User: What is the target, and where does the binder sit?

Expert: It is an SMI1/KNR4 family protein from Roseibium, possibly a single domain. The binder, a nanobody, is modelled against a patch of strands and loops bordered by helices. Both the complex structures and the effects on binding are computed, not measured.

User: Here are the sequences, each numbered sequentially rather than by an antibody scheme.

Target: MVSIKRWSKEASASKIEEFQQKIGAELPADYVDFLATYNGASFPLDAGFEDEVNEASWPVMMLYHISNTEADLTDDKYTGRFMGWNVLNNTEEMRGQFHLPNGYLCIGRAHEHALIILEISSGALYYFVEQEIENVEDFKEKMVLMANSFSKYWGGLVDEYPIY

Starting nanobody: QVQLVESGGGLVQAGGSLRLSCAASGSTFDVDIMGWYRQAPGKQRELVATIISDGITEYADSVKGRFTISRDNAKNTVYLQMNSLKPEDTAVYYCRHTIITNKKLYSYWGQGTQVTVSS

Modelled complex:
Amino acid sequence: MVSIKRWSKEASASKIEEFQQKIGAELPADYVDFLATYNGASFPLDAGFEDEVNEASWPVMMLYHISNTEADLTDDKYTGRFMGWNVLNNTEEMRGQFHLPNGYLCIGRAHEHALIILEISSGALYYFVEQEIENVEDFKEKMVLMANSFSKYWGGLVDEYPIY
Amino acid sequence: QVQLVESGGGLVQAGGSLRLSCAASGSTFDVDIMGWYRQAPGKQRELVATIISDGITEYADSVKGRFTISRDNAKNTVYLQMNSLKPEDTAVYYCRHTIITNKKLYSYWGQGTQVTVSS
């Protein structure tokens, strides 16, 4: 079990429904379970997703929450590119900065300029290192698949990922 | 295989400056991140600063305004200019090179260089 630091209230069913209406899509059920249980989490410095089959590791720093109140978005720690540890604001920032297409959410980040992306329709998770992006097709080419579902990703998190 | 060669550590008085450098061997990669981490005695290793190949940087709050990371892509070398040094900056400083190639992420560490800041 990965070590988890919590700093947000779990999301109620009504808050999750409100979020889904805002994004115009139904979230994968396993990601909904994360929101309903944790609704945001941070991890140790060396934490990551371990894919033993492919001998690959993917760092993680935090997974974002969906905001429960507007007050969570007005604190100084939520300004600029770090508009809080909130899914919606960070997704909208990526749409402007990196051409993140509709149907994808920025749900977290790793150290070293990396972002964790959920494809809503498939539930797949991707790793994206911030870089110049010309258009949507360029963005899609630069994402790297980590896991085919949130459950696979979540279940593979460890406190200290191996160096292969 | 990437090899990392660090230099520039040493002993310095509080308020002083040091410049660390780290040269990486290797070839062109899809993603190329270089950075510095540090570990003080009895503490966990922490991120200090990182820079990606297009120049985007990230700093730990404890070093913002005092440390500057830069890179020379032609030499595949990263630098850490450390100004206004404090005793709490005393640590072993590690260079890290993170690459993505062939849809996999690889990370490499240097052996570390000691920085000691005396009061």

The first candidate is F29Y+I33Y+I51V+I52T. What happens?

Expert: In CDR1, Phe29 has no lasting contact and Ile33 rests on target Glu112. In CDR2, Ile51 grazes target His113 and Ile52 lies against it. The candidate is predicted to bind more tightly and becomes the parent sequence. Tyr33 spans target Glu112, His113 and Val129. Thr52 keeps the His113 contact, Val51 adds a backbone hydrogen bond to it, and Tyr29 stays unengaged. The broader ring at 33 may help, but the four substitutions share the credit.

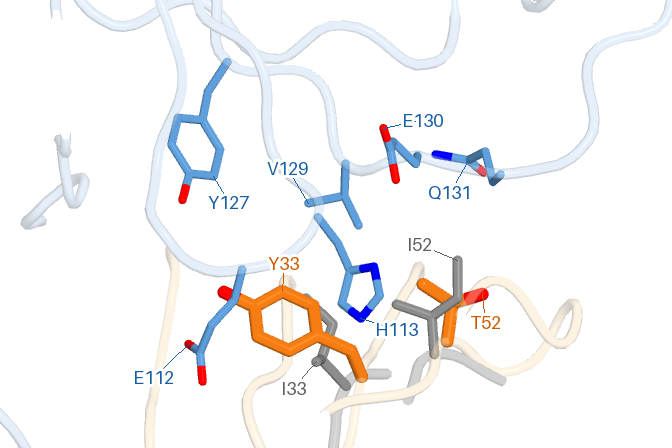
I33Y and I52T near target Glu112, His113 and Val129, with old side chains gray, new ones orange and target residues blue. Here and below, any dashes link polar atoms that lie close in one sampled model; the text follows the consensus of the predictions, so the two can differ.

User: What about E58K, in CDR2?

Expert: Glu58 forms a salt bridge with target Arg109 and contacts His113, but lies near the like-charged Glu130. The predicted effect is positive, so the substitution joins the parent sequence. Lys58 pairs with target Glu130, hydrogen-bonds to the Glu112 backbone and still touches His113. Despite nearby Arg109, a positive charge apparently suits this largely acidic patch better.

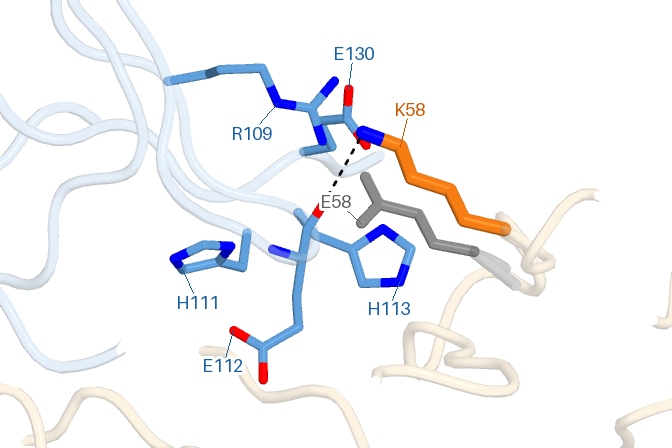
E58K among target Arg109, Glu112, His113 and Glu130.

User: And R96L?

Expert: Arg96, in CDR3, makes a salt bridge to target Glu112 and a hydrogen bond to Tyr161. Replacing it is predicted to be very damaging. Leu96 only brushes target His111, and the binder's Tyr33 shifts from Glu112 to His111. Leucine offers no charge or side-chain hydrogen bonds, probably leaving the carboxylate poorly compensated.

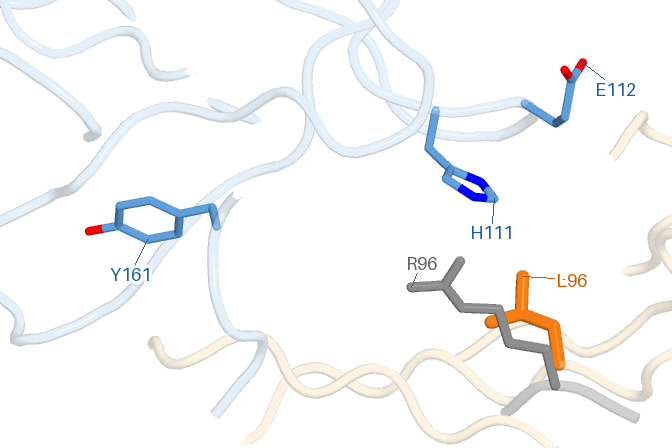
R96L beside target His111, Glu112 and Tyr161.

User: How does V31F+Y33F+V51I+K58E fare?

Expert: Val31 touches target Val129 and Gln131, Tyr33 hydrogen-bonds to Glu112, Val51 skims His113, and Lys58 pairs with Glu130. The predicted effect is strongly negative. No reliable complex emerges, so new contacts are unknown. Undoing the favorable charge swap plausibly contributes, as might extra bulk at 31.

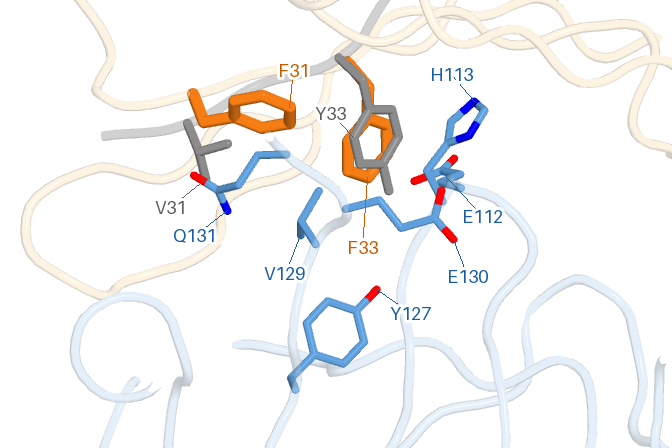
V31F and Y33F near target Glu112, Val129 and Gln131.

User: Thr52 lies against target His113. What does T52R do?

Expert: This candidate is predicted to bind far more weakly, and its position on the target is uncertain. A long, charged side chain may not fit where compact threonine meets the histidine ring.

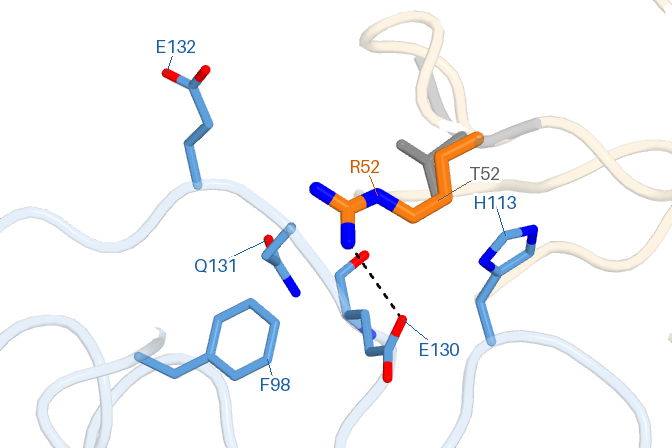
T52R near target His113, Glu130 and Glu132.

User: What about Y33S+T52P+D54P+K58R?

Expert: Binder Tyr33, Thr52 and Lys58 all touch target His113, while binder Asp54 hydrogen-bonds to the backbone of target Glu132. The combination is predicted to be severely damaging, with no dependable placement. Serine removes the ring and two prolines could distort CDR2, so the conservative K58R cannot be judged separately.

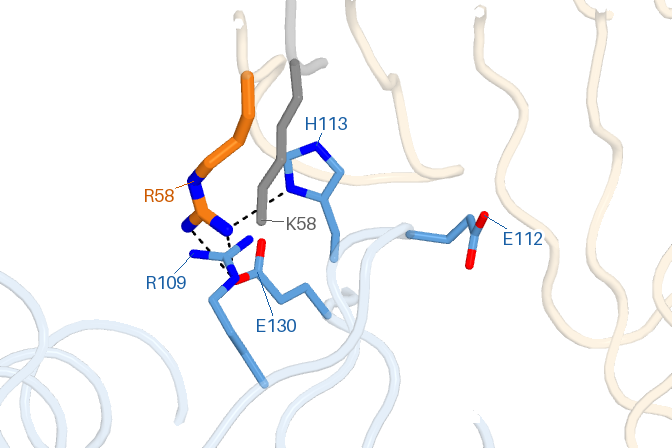
K58R with target Arg109, Glu112, His113 and Glu130.

User: And D54G+I56K+L105Y+Y106W?

Expert: In CDR2, Asp54 contacts target Glu132, and Ile56 meets Phe98 and Glu130. In CDR3, Leu105 nestles against target Trp58, Pro59 and Tyr127, while Tyr106 grazes Tyr164. Here the predicted effect is sharply negative, and the docking is unresolved. Adding charge beside target Phe98 or crowding the leucine's site could be responsible, but neither is isolated.

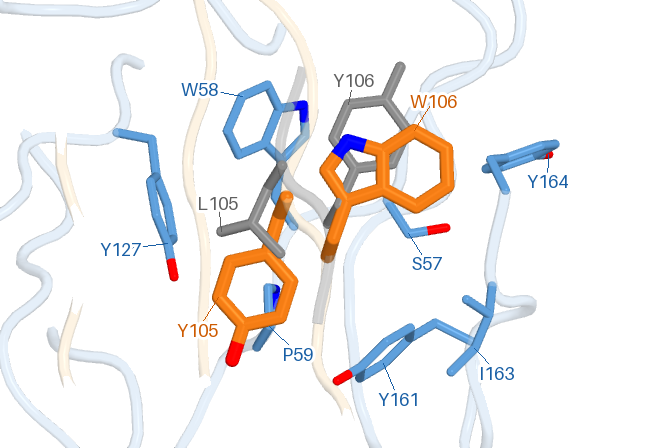
L105Y and Y106W near target Trp58, Pro59, Tyr127 and Tyr164.

User: Does T50V change anything?

Expert: Thr50, in CDR2, touches target Glu112 and His113 and hydrogen-bonds to the latter. The valine variant is predicted to bind much more weakly, without a trustworthy orientation. Valine is nearly the same shape, which points to the missing hydroxyl.

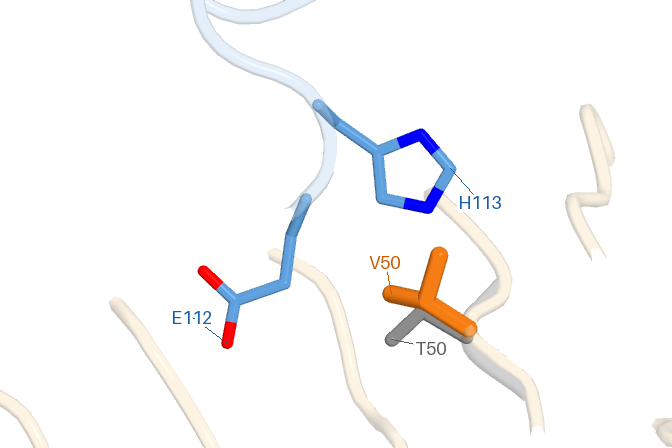
T50V laid onto the parent's pose, beside target Glu112 and His113.

User: What if T50R replaces that same threonine and its bond to target His113?

Expert: That is also predicted to be highly damaging, again leaving the complex ill-defined. Arginine can donate hydrogen bonds but is probably too long. Together, the two variants suggest a need for something both small and polar.

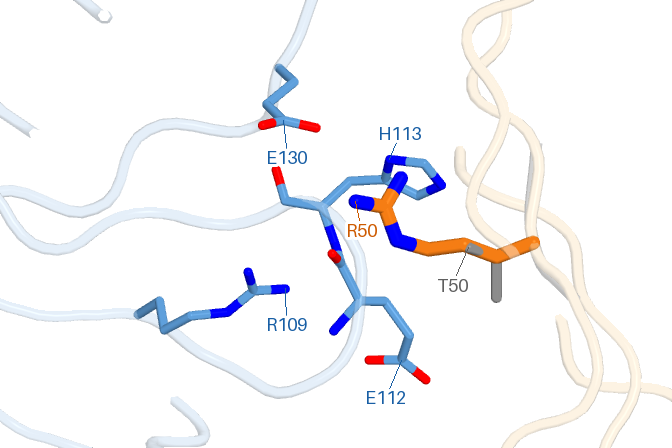
T50R laid onto the parent's pose, near target Arg109, Glu112, His113 and Glu130.

User: Tyr33 covers target Glu112, His113 and Val129, hydrogen-bonding to the glutamate. How about Y33W?

Expert: The predicted effect is large and negative. No convincing arrangement is found, perhaps because the wider indole neither fits the space nor reproduces the hydroxyl's position.

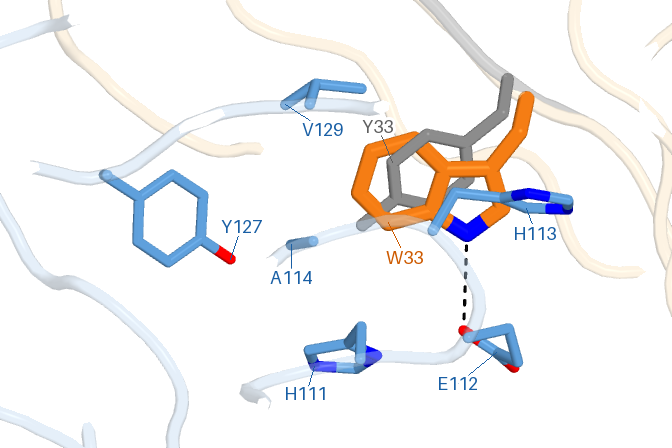
Y33W among target His111, Glu112, His113 and Val129.

User: And Y33I+T52I+K58E+K104R?

Expert: The first three restore starting residues around target His113. Lys104, in CDR3, hydrogen-bonds to the backbone of target Asn54. The candidate is predicted to bind far more weakly. Arg104 keeps that backbone bond and Ile52 still touches target His113, but Ile33 loses His113 and the Glu112 hydrogen bond, and Glu58 cannot pair with Glu130. The reversions look like the likelier cause, though none is isolated.

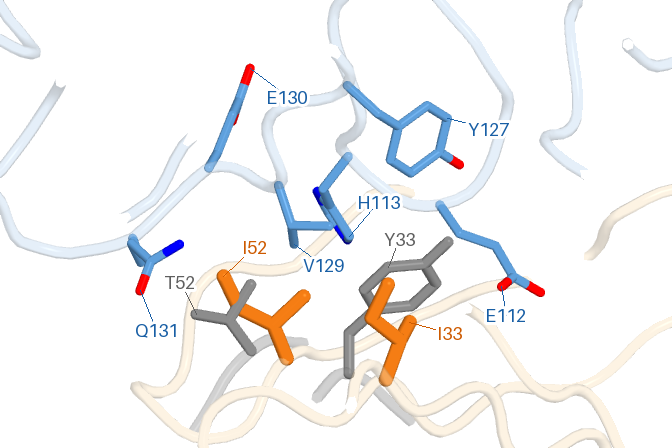
Y33I and T52I near target Glu112, His113 and Val129.

User: What does Y33F do alone, given the tyrosine's hydrogen bond to target Glu112?

Expert: It is predicted to be damaging, though less so than tryptophan. Phe33 still covers target Glu112, His113 and Val129 but lacks the hydrogen bond. The ring seems to supply the fit, with the hydroxyl a useful addition beside the acid.

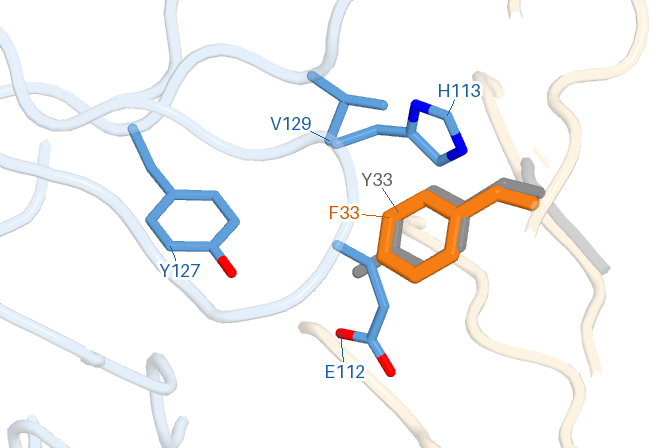
Y33F with target Glu112, His113, Tyr127 and Val129.

User: Val31 sits against target Val129 and Gln131. Is V31L any different?

Expert: Its predicted effect is strongly negative. Leu31 touches the same target residues, so the contacts do not explain the loss. CDR1 may simply accommodate the shorter valine better.

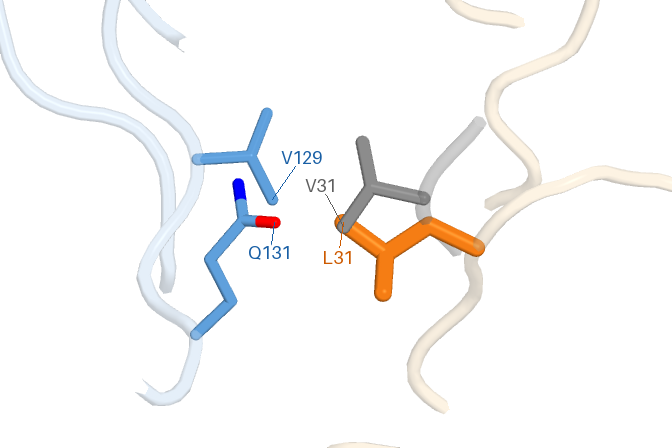
V31L beside target Val129 and Gln131.

User: What about I56F?

Expert: Ile56 rests against target Phe98 and Glu130. The substitution is predicted to be advantageous and enters the parent sequence. Phe56 keeps both neighbors and reaches target Gln131, so the gain probably comes from a broader surface beside an aromatic partner. Binder Tyr33 loses its hydrogen bond to target Glu112, suggesting that bond is not indispensable.

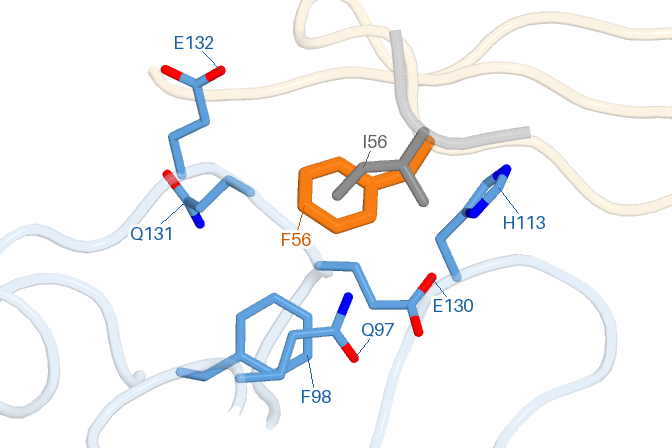
I56F near target Phe98, Glu130 and Gln131.

User: And S107R?

Expert: Ser107, in CDR3, makes only glancing contact with target Ile163. This candidate is predicted to bind more weakly and is not kept. Arg107 touches target Pro59 and forms a salt bridge with Glu160, and binder Tyr33 regains its hydrogen bond. However, binder Arg96 loses its links to target Glu112 and Tyr161. The new ion pair seems to cost a more valuable one.

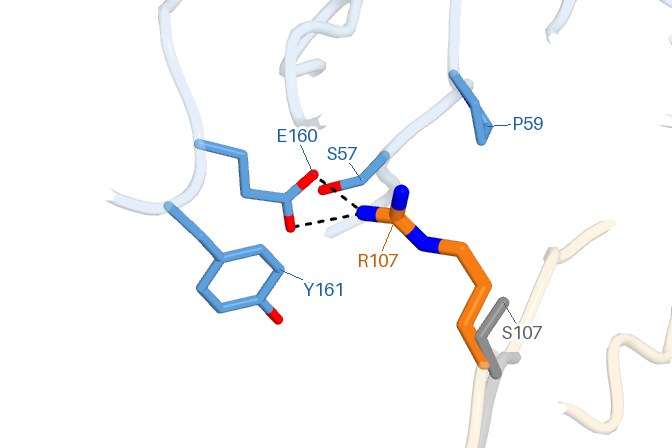
S107R near target Ser57, Pro59, Glu160 and Tyr161.

User: Which design comes out best?

Expert: The one carrying F29Y+I33Y+I51V+I52T+I56F+E58K. It is predicted to bind much more tightly than the start, with a confidently modelled interface.

Final nanobody: QVQLVESGGGLVQAGGSLRLSCAASGSTYDVDYMGWYRQAPGKQRELVATVTSDGFTKYADSVKGRFTISRDNAKNTVYLQMNSLKPEDTAVYYCRHTIITNKKLYSYWGQGTQVTVSS

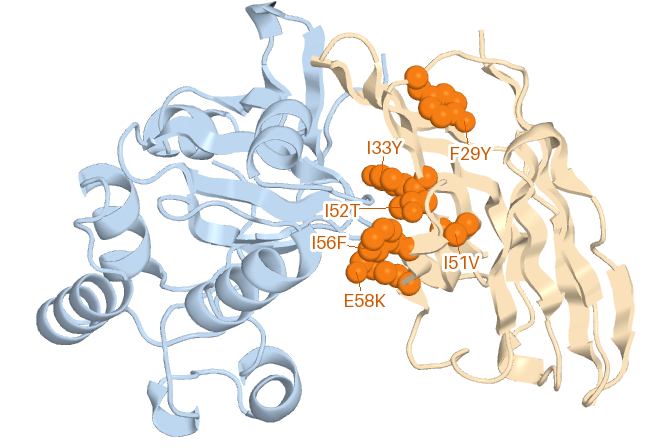
The whole final complex, with the target pale blue, the binder pale orange and side chains that differ from the start as orange spheres.

User: So what does this target want from a binder?

Expert: The predictions favor a close, polar fit around target Glu112 and His113. The binder supplies Arg96 for the salt bridge, Tyr33 for a ring with a hydroxyl, and small, hydrogen-bonding Thr50. Framework Tyr37 also bonds to target Glu112, though it is never varied.

Around that center, they favor binder Lys58 facing target Glu130, aromatic Phe56 beside target Phe98, and compact side chains at binder positions 31 and 52. Binder Leu105 covers target Trp58, Pro59 and Tyr127, but is not tested alone.

They disfavor extra bulk at binder positions 31, 33, 50 and 52, removing the hydroxyl at 33 or 50, an acid at 58, and any substitution that sacrifices Arg96's contacts, even for a new salt bridge.